User: The target is an S24/S26 family peptidase from Hyphomicrobiales, and the sequence may be one domain of it. The binder is a 63-residue minibinder.
Target sequence: MPNAVPAAGHRLPAPSSLICYQTLPPGCIAFLVTDDYSAPYIRAGEWVVVDTADRTARVGDVYVIQWDSGGRTLCQARHSSKMWQTDGKTPCWHVGSLKTSSKEEFDAWLKQSEEARAHGAIPTWRGGWTEGPLNLDHLESKLVGAVIGLYQPTFDSPLRIAG
Starting binder sequence: MREKLYEKYEKEARKHFSKERANMKIHFAREEFADESDEMLKLYLDFIIEQFARGEPSGYYEN

Structure prediction before any mutation:
């Protein structure tokens, strides 16, 4: 199955290339994506199939990760572009949304939302995110499993919402 | 001023993460934001602290 892209860096699959499952394979769970951090690749309201037996980090592959708080989210695993572990030859890992954002976009949003925070609101950032650096053991201990496709039950909805 | 912002960040991180994890977060925050203005530093750290309770990521743009 050569759709993994370990040598080609951060190539993202085209949305139409994802395998669609009408039933969950054994050992898999469905995970509802509730945000658009990874749009247009995977959109809010879509379900992904997660193979919970596959918790091996591979560059460019997509996972569901569970944070220390218990929260779960969709992410892509990546090598750090500028940080190395203490051996000087093993890259640190990052995870992040399939969508990325610039520092300028985030800075503008932070400034724009400052007034809302002063009044006790908790504004939601909808751009891309990243987390790291992580060493391999820490990353893999947080993985729920690898995303292997979309879950689309046999009786498709008559309405499809464009994201 | 900047030191007090980092002290608050460290205190909050220790409420939500292991000692080792929190130490890593404060170390990388000091490196990542070293060149930011005091105003932006405050905005970044306050926003990231809000995410700790959700267990959410601390980075929000591509490095």
């Amino acid at each position: 199955m050569p759709n993994a892209v370990p040598a080609a860096g951060h190539r993202l699959p085209a949305p139409s290339s994802l395998i669609c499952y009408q039933t969950l394979p054994p050992g898999c769970i469905a995970f509802l994506v509730t945000d658009d951090y990874s749009a247009p690749y995977i959109r809010a309201g879509e379900w992904v199939v997660v193979d919970t037996a596959d918790r091996t980090a591979r560059v460019g592959d997509v996972y569901v990760i569970q944070w220390d708080s218990g929260g779960r989210t969709l992410c892509q695993a990546r090598h750090s572009s500028k940080m190395w572990q203490t051996d000087g030859k093993t890259p640190c890992w990052h995870v992040g949304s399939l969508k990325t954002s610039s520092k300028e976009e985030f800075d503008a949003w932070l400034k724009q939302s400052e007034e809302a925070r002063a009044h006790g609101a908790i504004p939601t950032w909808r751009g891309g995110w990243t987390e790291g650096p992580l060493n391999l053991d820490h990353l893999e201990s947080k993985l729920v499993g690898a995303v292997i496709g979309l879950y689309q039950p046999t009786f498709d909805s008559p309405l499809r919402i464009a994201g | 001023m900047r030191e007090k912002l980092y002290e608050k960040y460290e205190k909050e991180a220790r409420k939500h993460f292991s000692k080792e994890r929190a130490n890593m977060k404060i170390h990388f925050a000091r490196e990542e934001f070293a060149d930011e203005s005091d105003e932006m530093l405050k905005l970044y750290l306050d926003f990231i602290i809000e995410q700790f309770a959700r267990g959410e990521p601390s980075g929000y743009y591509e490095n």
What does the site look like?

Model: It mixes grease and charge. One target helix shows F106, W109 and L110 beside charged K103, D107, K111, E114 and R117. Loops around it add K82, M83, W125, W129 and E131. In the starting model, the binder's second and third helices and its C-terminal tail cover this surface. Binder F47 lies on the greasy patch, while binder E36 and E50 form salt bridges with K103 and R117. All the structures and binding results we discuss come out of a computer model; none has been measured in a lab.

User: Start with a mutant carrying F47E and N63S. What happens?

Model: F47, on the third helix, rests against the target's F106, W109 and L110. N63, at the tail's end, only grazes S81, K82 and H94. The predicted effect is strongly negative, so the starting design remains the best design so far. E47 still touches the same three residues and gains a salt bridge with R117, while S63 keeps only light contact with S81 and K82. A likely reason is that a charged side chain suits this greasy patch poorly, even with the new salt bridge.

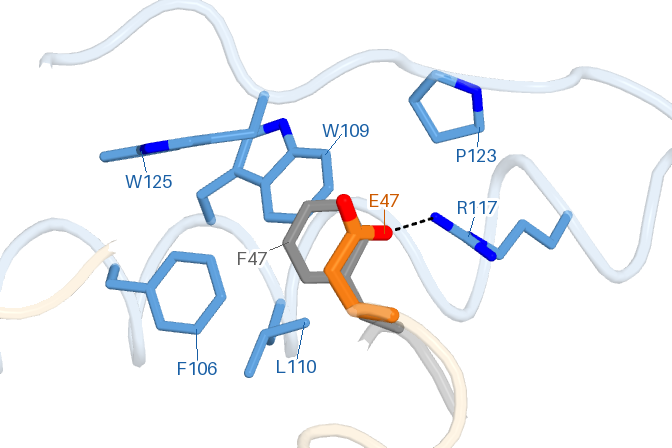
Close-up of F47E, with the old side chain gray, the new one orange, and the target's F106, W109, L110, R117, P123 and W125 blue. Here and below, any dashes link polar atoms that lie close in one sampled model; only those that persist from model to model count as bonds in the text.

User: Now H27S with N63E, again on the starting design.

Model: H27, on the second helix, has no steady target contact, and N63 has only its light touches. This mutant is predicted to improve binding, and becomes the best design so far. The substituted positions don't explain it: S27 just brushes the target's M83, and E63 holds nothing steadily. The visible gains are nearby, where binder M24 now meets L134 and N135 and binder F28 reaches H94. Neither substitution can be credited alone.

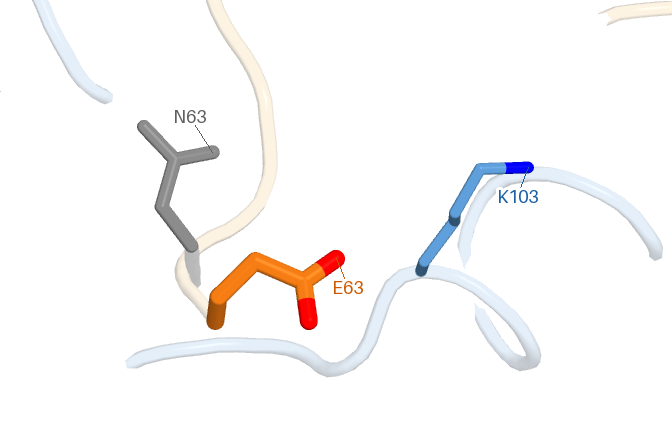
Close-up of N63E, with the old binder laid onto the new pose and the target's K103 drawn.

User: From there, what about E20F and E32M together?

Model: Both sit on the second helix. E20 hydrogen-bonds to the target's N135, and E32 forms a salt bridge with K82. Computed binding goes down sharply, and the best design so far is unchanged. The model can't place this mutant with confidence, so there are no new contacts to interpret. Both substitutions swap an acid with a polar partner for a greasy side chain, which may be part of the problem, but the pair doesn't show which one matters.

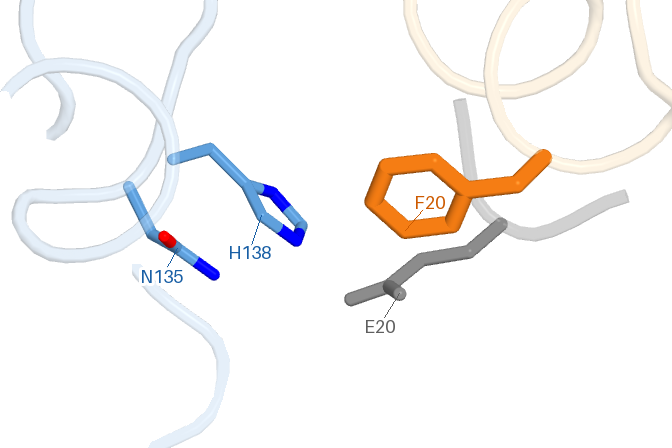
Close-up of E20F, with the target's N135 and H138 drawn.

User: Try E32W with Y60F.

Model: E32 has that salt bridge with K82, and Y60, in the tail, lies against the target's F106 and W125. The mutant ranks level with the best design so far, which is kept. W32 rests on K82, and F60 keeps both aromatic neighbors. Y60 shows no hydrogen bond through its hydroxyl, so losing that group plausibly costs little. Elsewhere, binder E20, R21 and M24 lose contacts with N135, E131 and L134.

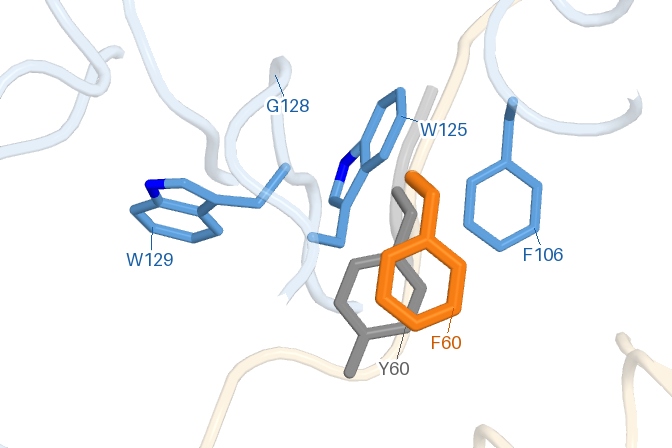
Close-up of Y60F, with the target's F106, W125, G128 and W129 drawn.

User: And E31P plus S58G?

Model: E31, on the second helix, leans on the target's K82. S58, in the tail, hydrogen-bonds to E131 through both its backbone and its side chain. The modelled interface deteriorates, and the best design so far stays. P31 loses its contact, and G58 keeps only the backbone bond. Glycine has no side chain to replace the lost bond, and proline generally fits badly within a helix; either could contribute. A new salt bridge from binder E63 to K82 doesn't make up the difference.

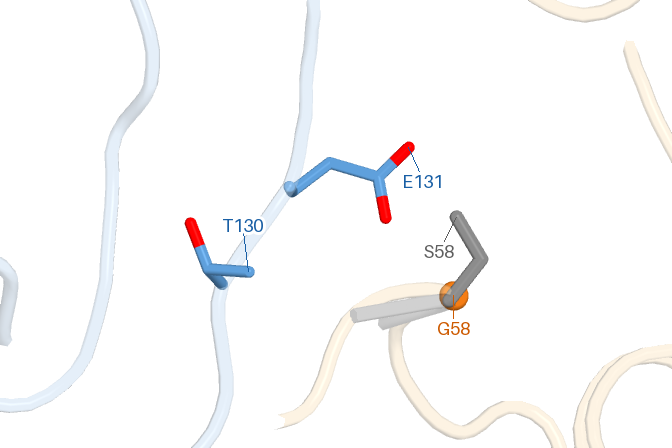
Close-up of S58G, with the target's T130 and E131 drawn.

User: What if the charged pairs are altered, with R21N and E50D?

Model: R21 pairs with the target's E131 and rests on H138; E50, on the third helix, pairs with R117. The predicted effect is negative, so nothing is carried forward. N21 merely skims P133, L134 and H138, and D50 only grazes R117. Asparagine has no charge to offer E131, and aspartate, though still acidic, is shorter than glutamate. Both salt bridges go at once, so their separate costs are unknown.

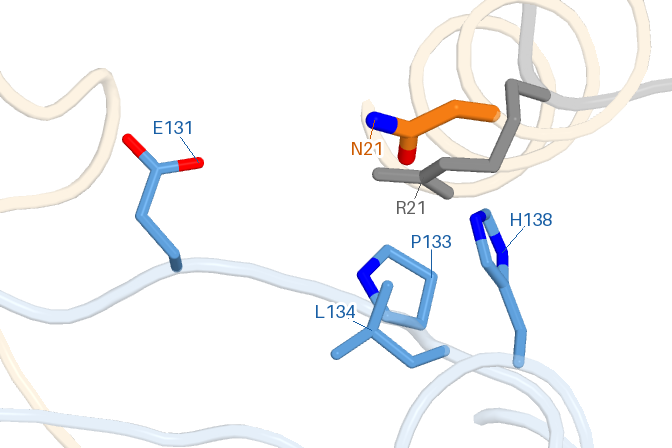
Close-up of R21N, with the target's E131, P133, L134 and H138 drawn.

User: Next, L43Q and S58L.

Model: L43, on the third helix, sits against the target's E114, and S58 makes its two kinds of hydrogen bond to E131. This mutant ranks lower, leaving the best design so far in place. Q43 gains a hydrogen bond to E114, but L58 loses both links to E131 and has a backbone bond with T130 instead. Leucine's side chain can't hydrogen-bond, which fits the loss at 58, though the contribution of L43Q isn't separated.

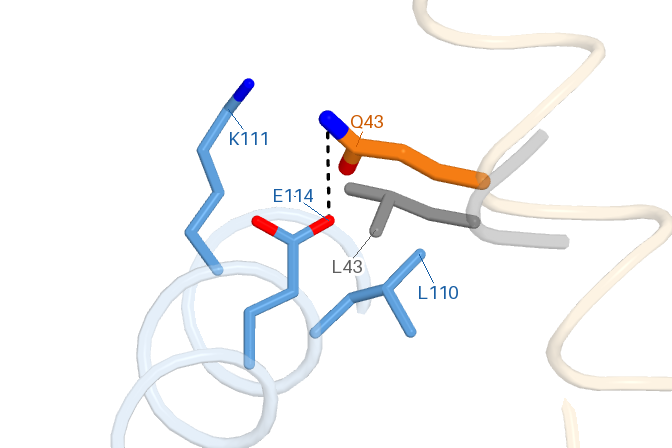
Close-up of L43Q, with the target's L110, K111 and E114 drawn.

User: How about P57L with E62M in the tail?

Model: P57 rests on the target's W129. E62 has a salt bridge with R78, touches T100 and shares a backbone hydrogen bond with S101. The pair is predicted to impair binding, and the best design so far holds. The binder settles into a different pose, in which L57 skims F106 and M62 lies against F106 and W109. Methionine finds greasy neighbors but can't replace E62's charge pairing, a plausible cost. The shifted pose makes finer blame unsafe.

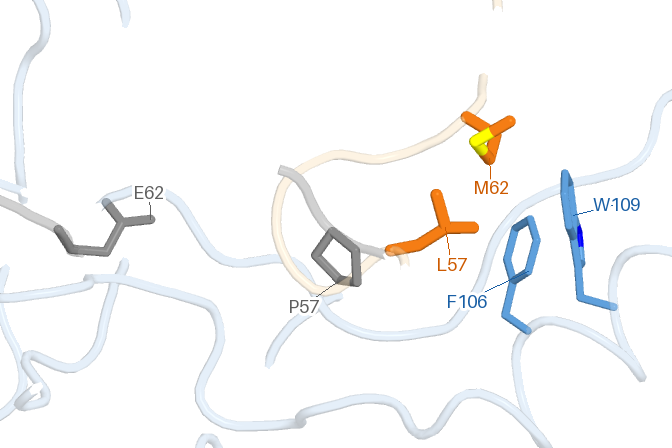
Close-up of P57L and E62M, with the old binder laid onto the new pose and the target's F106 and W109 drawn.

User: Then F28I and Y61K?

Model: F28, on the second helix, fits among the target's M83, H94 and P133. Y61, in the tail, lies against S102, K103 and F106. Computed binding falls a long way, and the best design so far is retained. No trustworthy pose emerges, so new contacts can't be read. Both substitutions remove an aromatic ring, and K61 would also bring positive charge towards K103; these are possible reasons, not isolated ones.

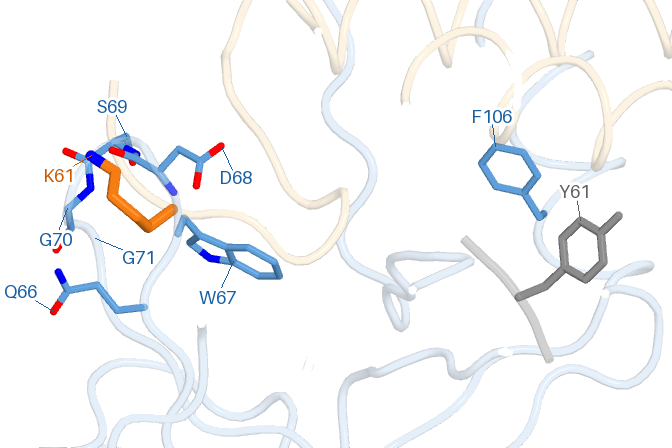
Close-up of Y61K, with the variant laid onto the earlier design's pose and the target's Q66, W67, D68, S69, G70, G71 and F106 drawn.

User: What does Y44K do when combined with F52I?

Model: Y44, on the third helix, hydrogen-bonds to the target's K103 and D107 and rests on F106 and L110. F52, further along, touches nothing on the target. The modelled interface improves, and this mutant becomes the best design so far. K44 keeps the contact with F106 and L110 and forms a salt bridge with D107, although it also sits near like-charged K103. The new charge pairing probably helps. I52 still has no target contact, but an effect within the binder can't be excluded.

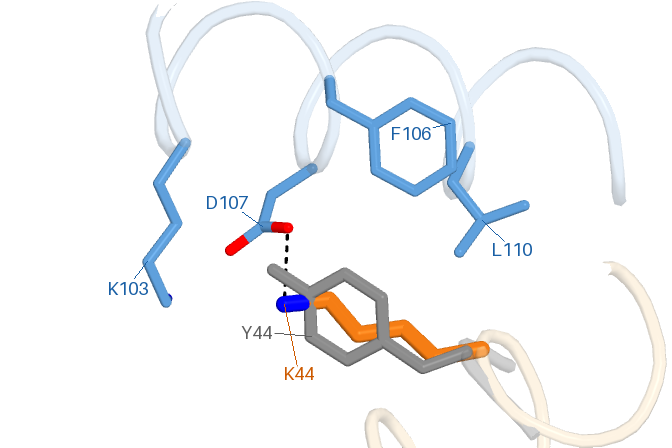
Close-up of Y44K, with the target's K103, F106, D107 and L110 drawn.

User: On that background, L43E and G59D?

Model: L43 now touches the target's L110 and E114, while G59, in the tail, shares a backbone hydrogen bond with T130. The predicted effect is heavily negative, and the best design so far doesn't change. Again the pose is too uncertain to read. One plausible problem is that E43 would put a second negative charge near E114. G59D could contribute too, and the pair can't tell us.

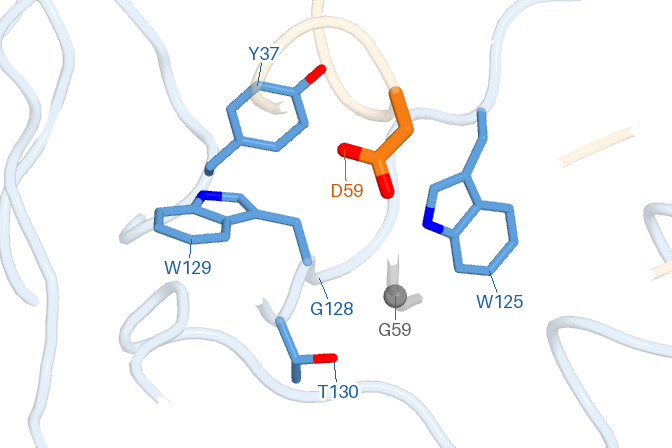
Close-up of G59D, with the variant laid onto the earlier design's pose and the target's Y37, W125, G128, W129 and T130 drawn.

User: Next comes E32M with S58T.

Model: E32 has its salt bridge with the target's K82, and S58 its backbone and side-chain bonds to E131. The pair ranks higher, and is the new best design so far. M32 still rests on K82, without the charge pairing, and T58 keeps both kinds of bond. Threonine, like serine, carries a hydroxyl, which fits the preserved contacts. Binder F47 also reaches W125. E32M was in an earlier mutant that fell sharply, so its partner and background evidently matter.

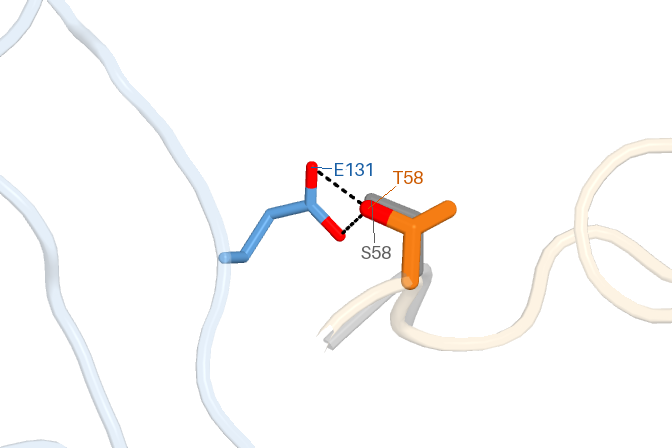
Close-up of S58T, with the target's E131 drawn.

User: Does K44V with E56R change anything?

Model: K44 has the salt bridge with the target's D107, the nearby like charge of K103, and contact with F106 and L110. E56, in the tail, only brushes E131. Predicted binding is essentially unchanged, so the best design so far remains. V44 merely grazes F106 and L110, and R56 skims T124 and E131. Valine gives up the attraction to D107 but also the repulsion from K103, so the two may roughly cancel.

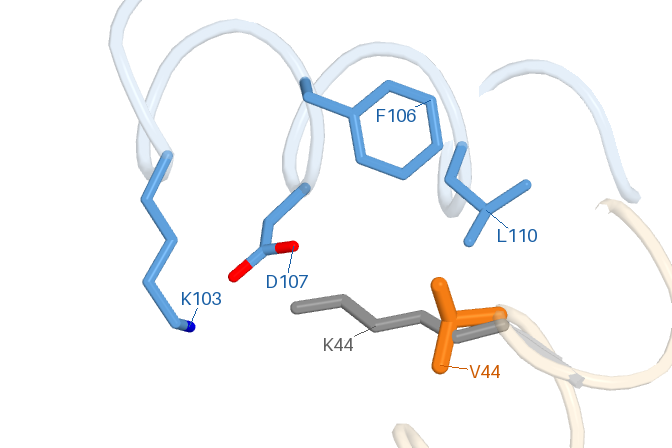
Close-up of K44V, with the target's K103, F106, D107 and L110 drawn.

User: What about arginine at two places, E36R and K44R?

Model: E36, in the loop before the third helix, forms a salt bridge with the target's K103 but sits near like-charged D107. K44 has the contacts just described. This mutant ranks far lower, and isn't carried forward. R36 reverses the pattern, pairing with D107 and crowding K103, while R44 keeps its salt bridge with D107 and its hold on F106 and L110. The more visible change is thus at 36, where losing the K103 pairing may hurt, but the test doesn't isolate it.

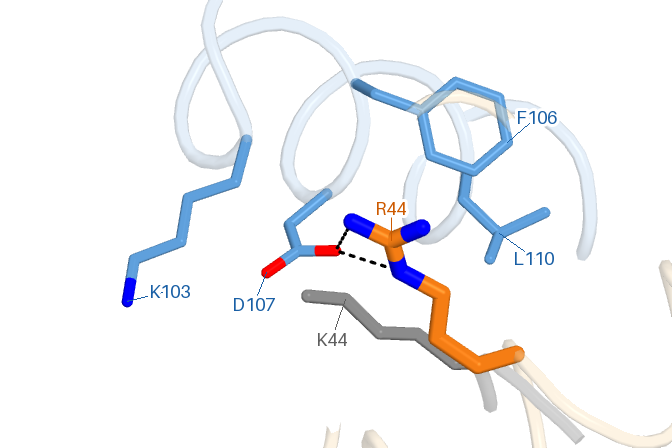
Close-up of K44R, with the target's K103, F106, D107 and L110 drawn.

User: And E36K with E63Q?

Model: E36 has the same K103 pairing. E63 is now well engaged: it hydrogen-bonds to the target's S80, S81 and H94, and its side chain also bonds to the backbone of S81 and K82. Binding is predicted to drop steeply, and the best design so far stands. K36 pairs with D107 but nears K103, and Q63 loses that whole network, resting on R78 instead. Losing negative charge at both positions is a reasonable suspect, in unknown shares.

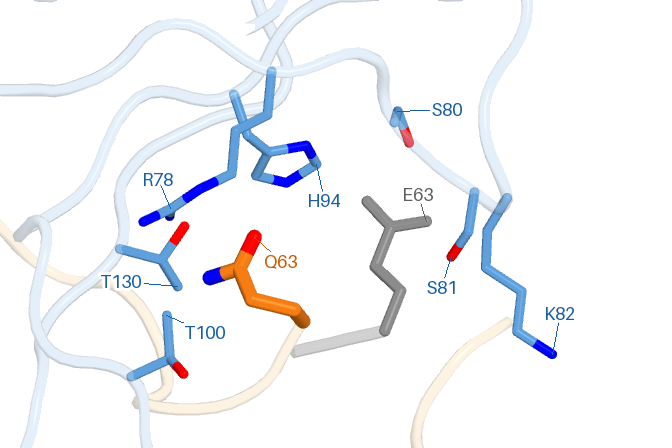
Close-up of E63Q, with the target's R78, S80, S81, K82, H94, T100 and T130 drawn.

User: Try a gentler change, L43I, with E56Y.

Model: L43 touches the target's L110 and E114; E56 just brushes E131. The mutant ranks lower, and the best design so far is kept. I43 touches the same two residues, and Y56 holds nothing steadily, so the substituted positions explain little. Nearby, binder M40 loses D107, F47 loses W125 and E63 loses its bond to H94. Why those contacts slip isn't clear.

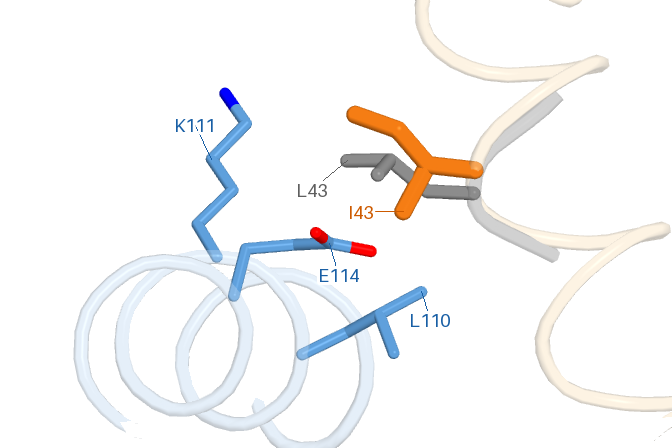
Close-up of L43I, with the target's L110, K111 and E114 drawn.

User: What about methionine in place of two acids, E31M and E36M?

Model: E31 leans on the target's K82, and E36 pairs with K103. The modelled interface deteriorates badly, and the best design so far is unaltered. Neither methionine has a steady target contact, and binder S27 and F28 lose contacts with M83, K82 and H94. Uncharged methionine can't form a salt bridge with K103, a likely part of the cost, though E31M may share it.

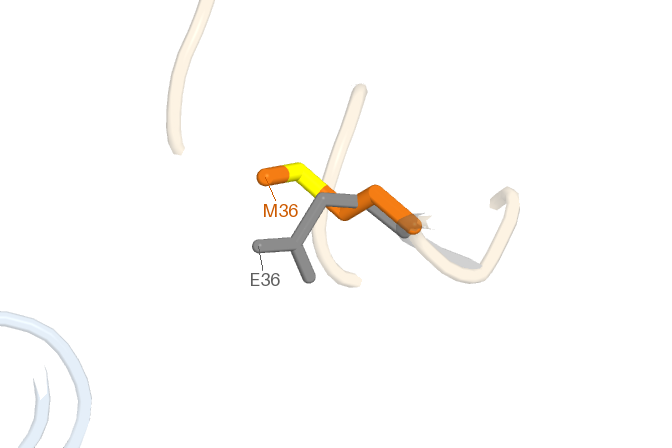
Close-up of E36M, with the old binder laid onto the new pose and no target residue close enough to be drawn.

User: So which design comes out on top?

Model: The mutant that added E32M and S58T. It also carries H27S, N63E, Y44K and F52I, and ranks far above the starting design, with a confidently modelled interface.
Final binder sequence: MREKLYEKYEKEARKHFSKERANMKISFAREMFADESDEMLKLKLDFIIEQIARGEPTGYYEE

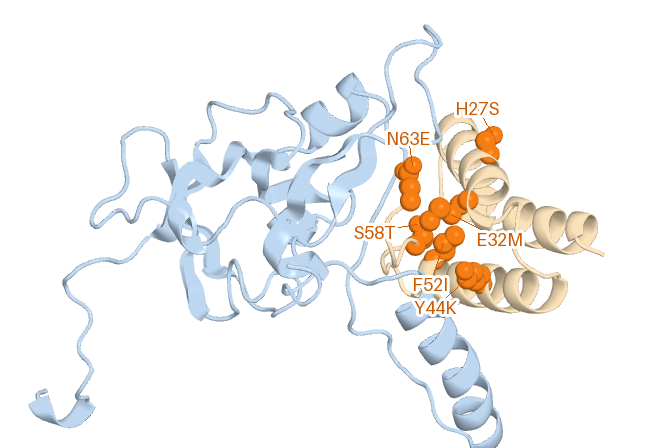
The whole final complex, with the target pale blue, the binder pale orange, and the side chains that differ from the start shown as orange spheres.

User: What does this target want from a binder?

Model: The predictions favor greasy side chains over the greasy patch, with charges matched around it. Binder F47 belongs against F106, W109 and L110, where glutamate fares badly. F28 and Y61 look best left aromatic, though they were only changed together. At 60, tyrosine or phenylalanine seems to serve. Leucine is the safest choice at 43, since glutamine, glutamate and isoleucine all appear in losing pairs.

An acid at 36, facing K103, has the most repeated support: arginine, lysine and methionine there all come with large predicted losses, though always beside another substitution. The models also favor keeping R21 opposite E131, E50 opposite R117 and E62 opposite R78, on thinner evidence. At 63, glutamate can bond with the loop around S80 to K82, and glutamine is a doubtful substitute.

Position 58 wants a small side chain with a hydroxyl, serine or threonine, to reach E131; glycine and leucine both sit in weaker mutants. Position 44 is more tolerant: lysine comes with a gain and valine roughly ties. Position 32 accepts methionine or tryptophan in some backgrounds, so its salt bridge with K82 seems dispensable.

What to avoid is a charge on the greasy patch, a positive charge facing K103, and proline in the second helix, the last resting on one paired test. Since every mutant here changes two positions, single-substitution tests would be the best way to firm up these lessons.